The target was an OmpA/MotB domain containing protein from Thermodesulfobacteriota.

Target sequence: MKQALEDSKAASIEREGNLITILLKGDFMFDTNSFIVKPGLYNEIDRISRVLVEYPQTNIIVEGHTDSVGSETYNISLSEKRAIAVQNILTQKNVSPSRISINGLGESQPRATNSTPEGRQQNRRVEVKVSPVGSDPI

Starting antibody Fv, with heavy (H:) and light (L:) chains each numbered sequentially: VH: EVQLVQSGAEVKKPGASVKVSCKASGYTFTDFYIHWVRQAPGQGLEWMGRILPQFNWINYAQKFQGRVTMTRDTSISTAYMELSRLRSDDTAVYYCAREDLDYWGQGTLVTVSS VL: QSVLTQPPSVSEAPRQRVTISCSGSSSNIGSRGVHWYQQLPGKAPKLLIYYNDKRPAGVSDRFSGSKSGTSASLAISGLQSEDEADYYCAAFDISLQEWVFGGGTKLTVL

The predicted pose of the binder on its target:
């Protein structure tokens, strides 16, 4: 997992115990107000998929996140559809659907301030959270 | 004005299938999920699944997996729910609703009796 | 057995206030919040409250919602005879990947 993504500018990996979080940067993945994955990130998602197929004893949560621009209802809908779009690529690349859960969190869990363009850019993301089967997520 | 107009009541025998339609107007049909929810007489609401018409993205509730099929025709802004191998406990009012359950159709009574 | 738990019935006198509870879990109310529906006899459900405490246009401010952790509450003030209905809570459950409803609460105005 970690080796496949170490050189990516569109993705990063965080580790906390047995939880691995793959951060996919939204501006590389989607145009404004879109949930269609751009071709430029298809290779990163393909690499992630190959690793996930090799480690089938894991649960996967795909979380969509937005900045604070727009209504809360719209942002939850957009973030859910973005997470589903990523899920669909993973399943197309043979990751079992039974391992994947989706959550569209909209703007509710920022990583950075929404007061600056740079902070909003960090908030526009999809997180792929990977944990061993039988672990208790927090 | 958002409207969801459903097909009329149906009477079916056990083992048959039913296909209920839901015609949408007043918004961009392809951009929003259509959910299906049923309610047996005197009982509560039960979610059956949803479809996003633009890409044919579908989720079925586990209880109905293998018996339910959700489809749509984007040229006439209409969603469909088909339930197969009907049993008497499938007697219910079937509702369509827009994402996220904000506007509801009038309901379609499906009666399954011998 | 509903994933969300509501009392089967509540009653209160006209012009008074009543609350209806909805108990869930971290995978539903605790994650995505709660919506509330009014269902008059023979009618389709009508959205009253979305995302815990928001009212759509045209819903009276006599209806209000709140959430604390994994539990939610619908409050109806100034009770009127036309408020007699069934009330349902609903949430998306991220563990089941399904929308779930409470069993419904029948409100009687005495």
């Amino acid at each position: 997992m970690k080796q496949a993504l170490e050189d990516s500018k569109a993705a990063s990996i965080e580790r906390e115990g047995n939880l691995i979080t793959i951060l996919l940067k939204g501006d590389f993945m989607f145009d404004t107000n879109s949930f269609i994955v751009k071709p430029g990130l298809y290779n990163e998602i393909d690499r992630i998929s190959r690793v996930l197929v090799e480690y089938p004893q894991t649960n996967i949560i795909v979380e969509g996140h937005t900045d604070s621009v727009g209504s809360e209802t719209y942002n939850i809908s957009l973030s859910e559809k973005r997470a589903i779009a990523v899920q669909n690529i993973l399943t197309q690349k043979n990751v079992s659907p039974s391992r994947i859960s989706i959550n569209g969190l909209g703007e509710s869990q920022p990583r950075a301030t929404n007061s600056t363009p740079e902070g909003r850019q960090q908030n526009r993301r999809v997180e792929v959270k990977v944990s061993p089967v039988g672990s208790d997520p927090i | 004005e958002v409207q969801l107009v459903q097909s009329g009541a149906e009477v079916k025998k056990p083992g048959a299938s039913v296909k209920v339609s839901c015609k949408a107007s007043g918004y961009t049909f392809t951009d929003f999920y259509i959910h299906w929810v049923r309610q047996a007489p005197g009982q509560g609401l039960e979610w059956m699944g949803r479809i996003l018409p633009q890409f044919n993205w579908i989720n079925y509730a586990q209880k109905f997996q293998g018996r339910v099929t959700m489809t749509r025709d984007t040229s006439i802004s209409t969603a469909y729910m088909e339930l197969s191998r009907l049993r008497s406990d499938d007697t219910a009012v079937y509702y369509c609703a827009r994402e996220d359950l904000d506007y509801w159709g009038q309901g379609t009574l499906v009666t399954v009796s011998s | 057995q509903s994933v969300l738990t509501q009392p089967p019935s509540v009653s209160e006198a006209p012009r008074q206030r009543v609350t209806i509870s909805c108990s869930g879990s971290s995978s539903n109310i605790g994650s995505r919040g709660v919506h509330w529906y009014q269902q008059l006899p023979g009618k389709a459900p009508k959205l009253l409250i979305y995302y815990n405490d928001k009212r759509p246009a045209g819903v009276s401010d006599r209806f209000s919602g709140s959430k604390s952790g994994t539990s939610a509450s619908l409050a109806i003030s100034g009770l009127q005879s036309e408020d007699e209905a069934d009330y349902y809570c609903a949430a998306f459950d991220i563990s089941l990947q399904e929308w779930v409803f409470g069993g419904g609460t029948k409100l009687t105005v005495l």

All structures and binding effects here were predicted from computer models of the interface, not measured.

The first mutant changed L:tyrosine 51 to phenylalanine in CDR-L2, where the tyrosine rested against the target's helical Thr73 and Ile76. This mutation was expected to weaken the complex greatly. The model could not place the mutant reliably, so there were no contacts to explain why losing a hydroxyl cost so much.

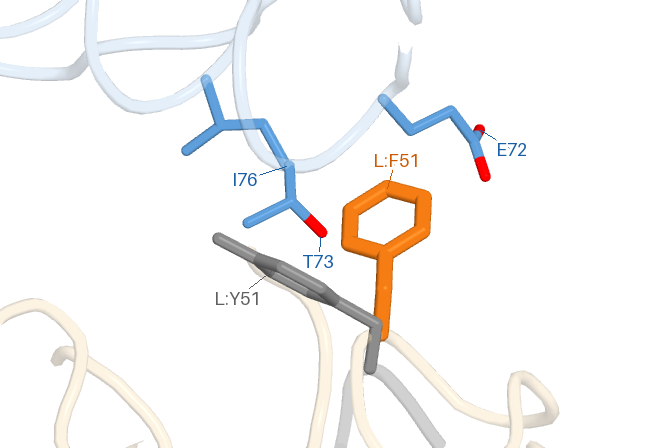
L:Tyr51 to Phe is shown by target Glu72, Thr73 and Ile76, with the old side chain gray, the new one orange and the target's residues blue. These views use one predicted model apiece and draw its polar contacts as dashes; only those that persist from model to model count as bonds in the text.

The next mutant took L:tyrosine 51 to serine, removing the ring that lay on target Thr73 and Ile76. The modelled complex appeared far less stable than the running best. Again no trustworthy binding geometry emerged, leaving the cause open.

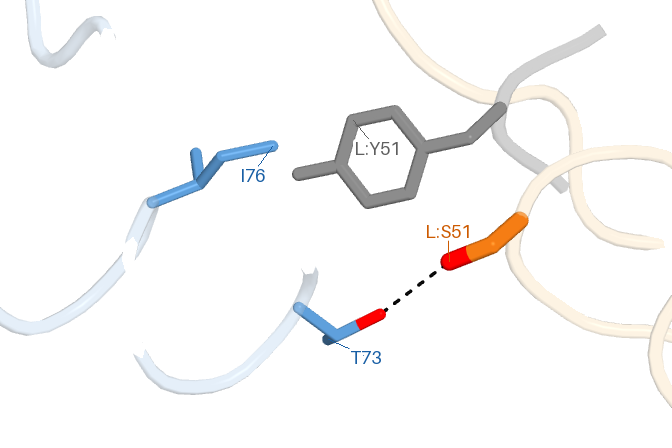
L:Tyr51 to Ser is shown by target Thr73 and Ile76.

In CDR-H2, H:arginine 50 to lysine altered a residue that formed a salt bridge with target Glu80. Predicted binding went down sharply. The mutant's placement was uncertain, but since lysine keeps the charge, arginine's reach and forked hydrogen-bonding tip may have been what mattered.

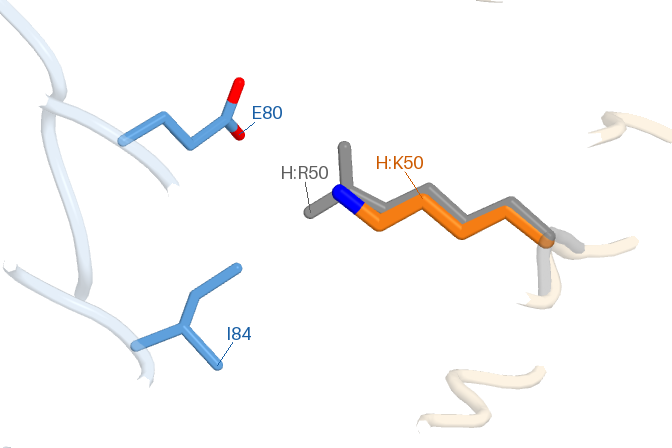
H:Arg50 to Lys is shown by target Glu80 and Ile84.

In CDR-H1 came H:tyrosine 33 to phenylalanine, at a ring lying against target Lys81. The prediction made this binder superior to the running best, and the mutation was kept. The phenylalanine touched both Lys81 and Ile84. A ring without a hydroxyl probably suited the greasy surface formed by the lysine's stem and the isoleucine.

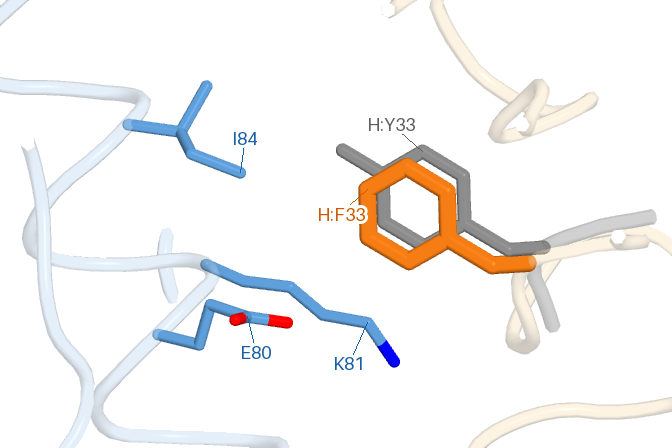
H:Tyr33 to Phe is shown by target Glu80, Lys81 and Ile84.

On that background, L:tyrosine 51 to phenylalanine was tried again, with the tyrosine now contacting only target Ile76. It seemed unfavorable to predicted binding. The new ring touched Thr73 as well as Ile76, but L:Ser31 lost its hydrogen bond to target Asn103. That loss, or the missing hydroxyl, may have outweighed the extra packing.

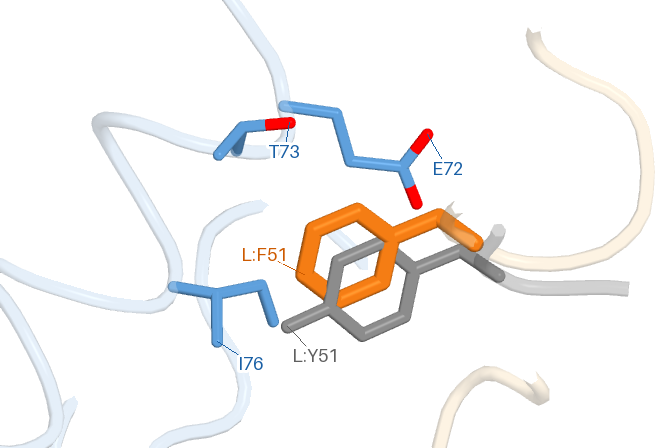
L:Tyr51 to Phe is shown by target Glu72, Thr73 and Ile76.

In CDR-L1, L:arginine 32 to tyrosine replaced a residue with a salt bridge to target Glu80 and a hydrogen bond to Asn103. This was expected to weaken the complex considerably. The tyrosine made neither bond and simply leaned on Ile76, while L:Ser31 also let go of Asn103. Nonpolar contact was apparently a poor trade for those polar links.

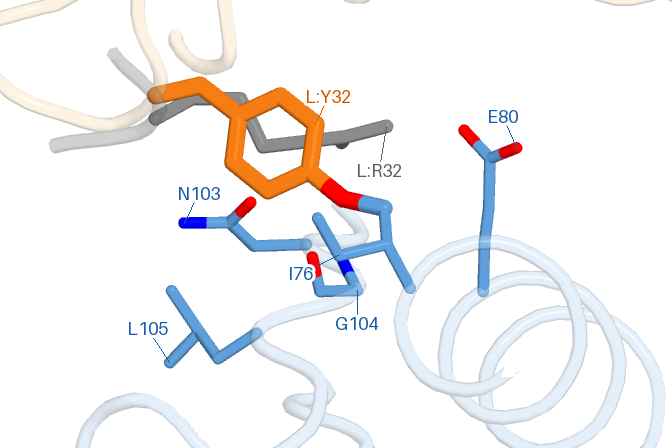
L:Arg32 to Tyr is shown by target Ile76, Glu80, Asn103, Gly104 and Leu105.

Next was H:glutamine 54 to tyrosine in CDR-H2, where the glutamine only grazed Phe35 in a target loop. The modelled complex appeared more stable, and this became the running best. The tyrosine covered Phe35 and Ile36, and the antibody shifted on the target. H:Asp31 gained contact with Phe35, H:Leu52 moved from Phe35 onto Ile84, H:Phe55 left Ile36 and gained Ala85, and H:Trp57 left Phe35. A large ring likely suited the hydrophobic loop, though the rearrangement may have contributed too.

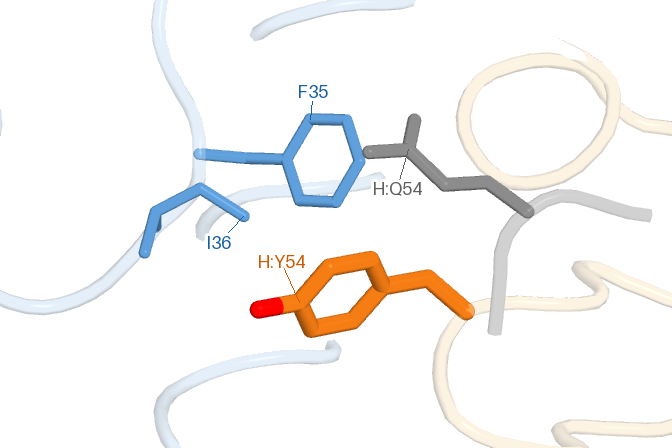
H:Gln54 to Tyr is shown by target Phe35 and Ile36.

Then L:tyrosine 51 to serine was revisited. By now the tyrosine hydrogen-bonded to target Glu72 and lay against Glu72, Thr73 and Ile76. Predicted binding went up, and the mutation was carried forward. The serine made a hydrogen bond to Thr73, which a short side chain was perhaps well placed to do after the shift. The same mutation had fared very badly in the starting design, so its value seemed to depend on the heavy-chain changes made since.

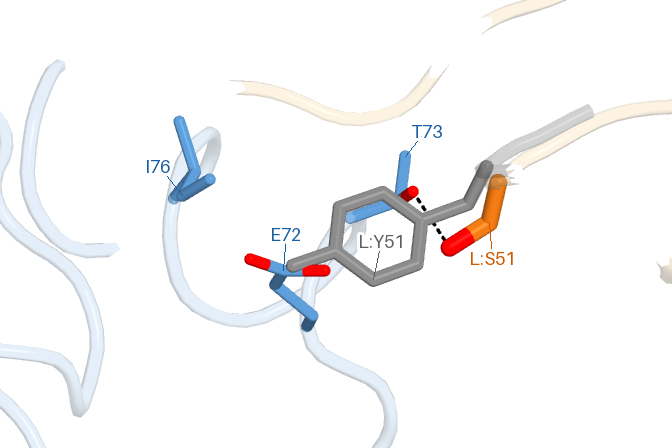
L:Tyr51 to Ser is shown by target Glu72, Thr73 and Ile76.

In CDR-H1, H:aspartate 31 to glycine removed a side chain from a residue that touched target Phe35 and hydrogen-bonded to Lys81 through its own backbone. The binder was predicted to be about on par with the running best, which stayed in place. Glycine lost the Phe35 contact but kept the backbone bond, suggesting that the side chain added little.

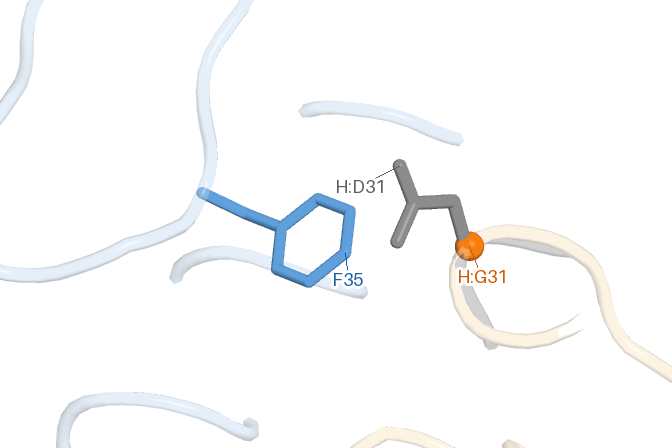
H:Asp31 to Gly is shown by target Phe35.

Another mutant took H:aspartate 31 to glutamate, starting from the same contacts with target Phe35 and Lys81. This seemed largely inconsequential for predicted binding and was not kept. Glutamate preserved both interactions, as would fit a position working mainly through its backbone.

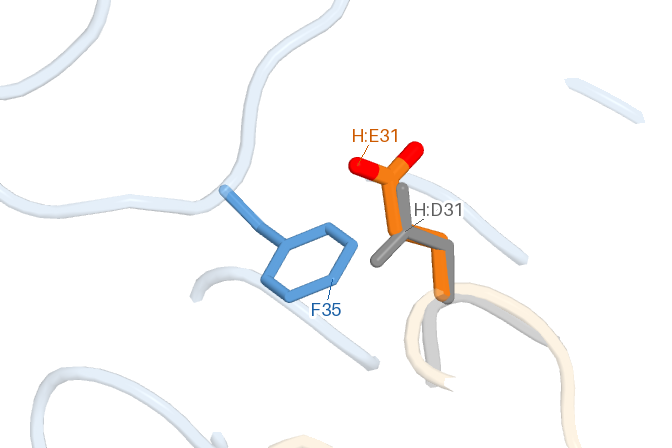
H:Asp31 to Glu is shown by target Phe35.

The following mutation, H:phenylalanine 33 to arginine, replaced the ring sitting on target Lys81 and Ile84. It was expected to weaken the complex severely. The arginine formed a salt bridge with Glu80, and L:Arg32 regained one there too, but the position's packing was gone. The new bridges apparently could not make up for the ring, and crowding positive charge near H:Arg50 and target Lys81 may have added a penalty.

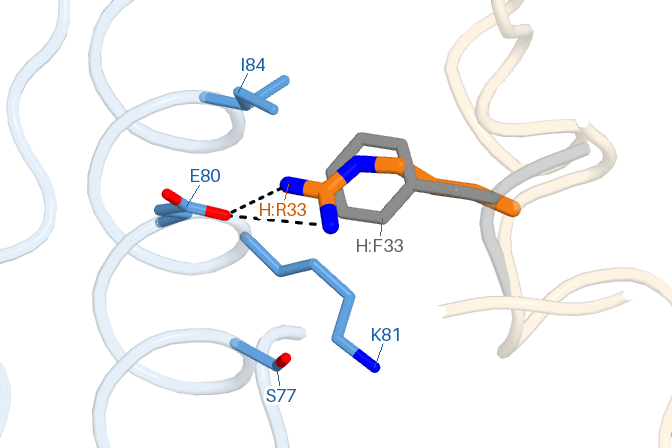
H:Phe33 to Arg is shown by target Ser77, Glu80, Lys81 and Ile84.

One position over, H:phenylalanine 32 to tyrosine altered a residue that just brushed target Lys81. The modelled complex appeared about as stable as the running best, so the phenylalanine stayed. Tyrosine made equally faint contact, and its hydroxyl presumably had little to engage at this edge of the interface.

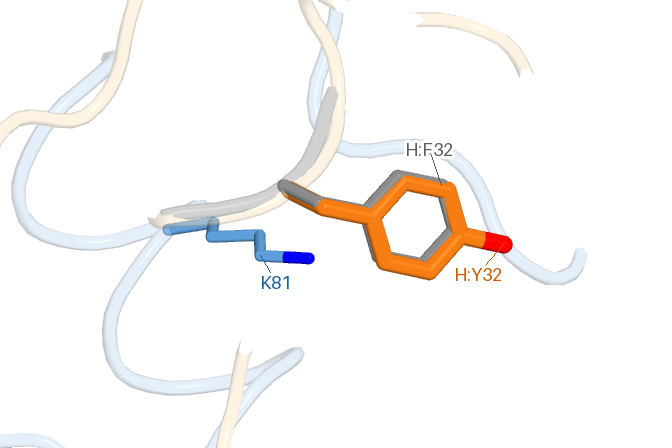
H:Phe32 to Tyr is shown by target Lys81.

Back in CDR-H2, H:tyrosine 54 to leucine removed the ring spanning target Phe35 and Ile36. Predicted binding fell steeply. Leucine reached only Phe35, and the antibody shifted again. H:Leu52 and H:Trp57 returned to Phe35 and H:Phe55 to Ile36, while H:Leu52 lost Lys81 and Ile84, and H:Asp31 lost Phe35. This largely undid the earlier rearrangement, suggesting that the position needed the tyrosine's size and shape as well as hydrophobicity.

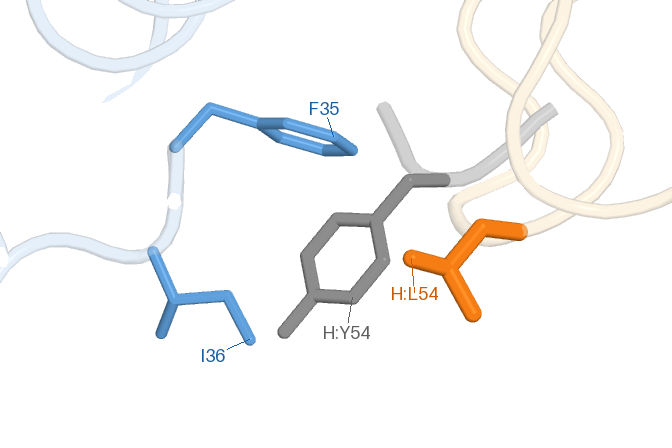
H:Tyr54 to Leu is shown by target Phe35 and Ile36.

Nearby, H:leucine 52 to methionine changed a residue nestled against target Lys81 and Ile84. The prediction put it roughly level with the running best, and it was not adopted. Methionine held Lys81 and exchanged Ile84 for Phe35, while H:Asp100 gained a hydrogen bond to target Ser77. The gains and losses probably balanced out.

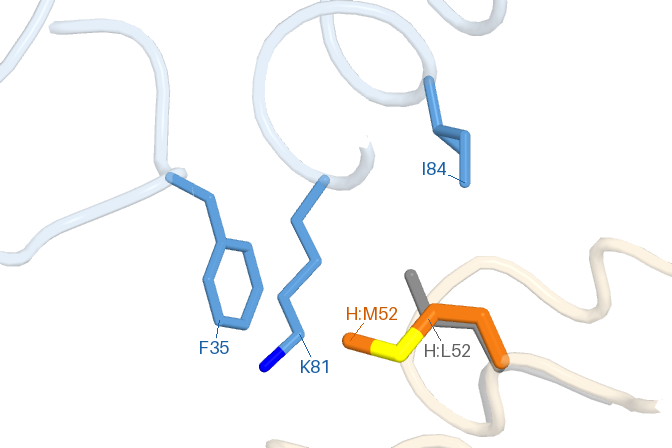
H:Leu52 to Met is shown by target Phe35, Lys81 and Ile84.

In the same loop, H:phenylalanine 55 to isoleucine replaced a ring touching target Phe35, Ile84, Ala85 and Asn88. It seemed unfavorable to predicted binding and was dropped. Isoleucine kept only Ile84 and Asn88, and although H:Leu52 picked up Phe35, H:Asp31 lost it. The smaller, branched side chain was likely unable to bridge the target's helix and loop.

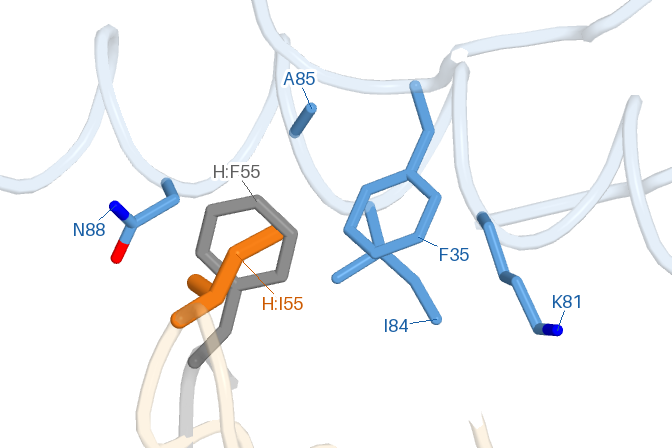
H:Phe55 to Ile is shown by target Phe35, Lys81, Ile84, Ala85 and Asn88.

The best design overall carried H:tyrosine 33 to phenylalanine, H:glutamine 54 to tyrosine and L:tyrosine 51 to serine. It was predicted to bind far better than the start, with a confidently modelled interface.

Final sequence: VH: EVQLVQSGAEVKKPGASVKVSCKASGYTFTDFFIHWVRQAPGQGLEWMGRILPYFNWINYAQKFQGRVTMTRDTSISTAYMELSRLRSDDTAVYYCAREDLDYWGQGTLVTVSS VL: QSVLTQPPSVSEAPRQRVTISCSGSSSNIGSRGVHWYQQLPGKAPKLLIYSNDKRPAGVSDRFSGSKSGTSASLAISGLQSEDEADYYCAAFDISLQEWVFGGGTKLTVL

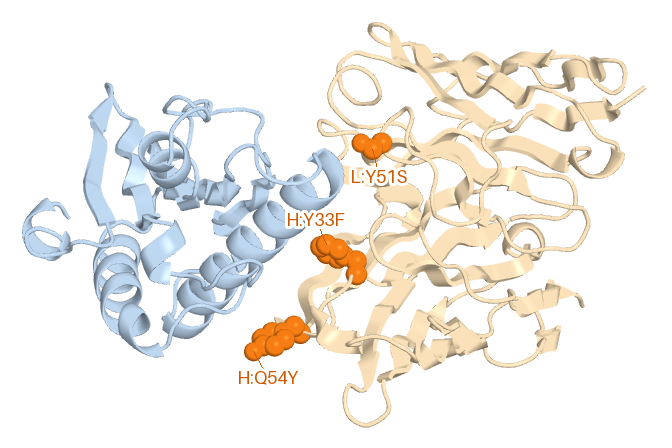
The whole final complex is shown with the target pale blue, the binder pale orange and the side chains that differ from the start as orange spheres.

For this target, the predictions favored aromatic cover over the hydrophobic surface running from the loop to the helix. That meant phenylalanine at H:33 on target Lys81 and Ile84, tyrosine at H:54 on Phe35 and Ile36, and phenylalanine at H:55 between loop and helix. Leucine or methionine served at H:52, while H:31 and H:32 tolerated the changes tried. H:Trp57, never varied, lay on target Ile84 and Ile102 and hydrogen-bonded to Gln87.

Polar contacts completed the modelled interface. H:Arg50 paired with target Glu80, and the untested H:Glu99 engaged Ser77 and Lys81. L:Arg32 ended up against Ile76, with a hydrogen bond to the Gly104 backbone. Serine at L:51, bonding to Thr73, was favored only once the two heavy-chain mutations were present.

The predictions argued against smaller aliphatic residues at H:54 or H:55, lysine at H:50, tyrosine at L:32 and phenylalanine at L:51. They also disfavored giving up the ring at H:33 to win another salt bridge with target Glu80.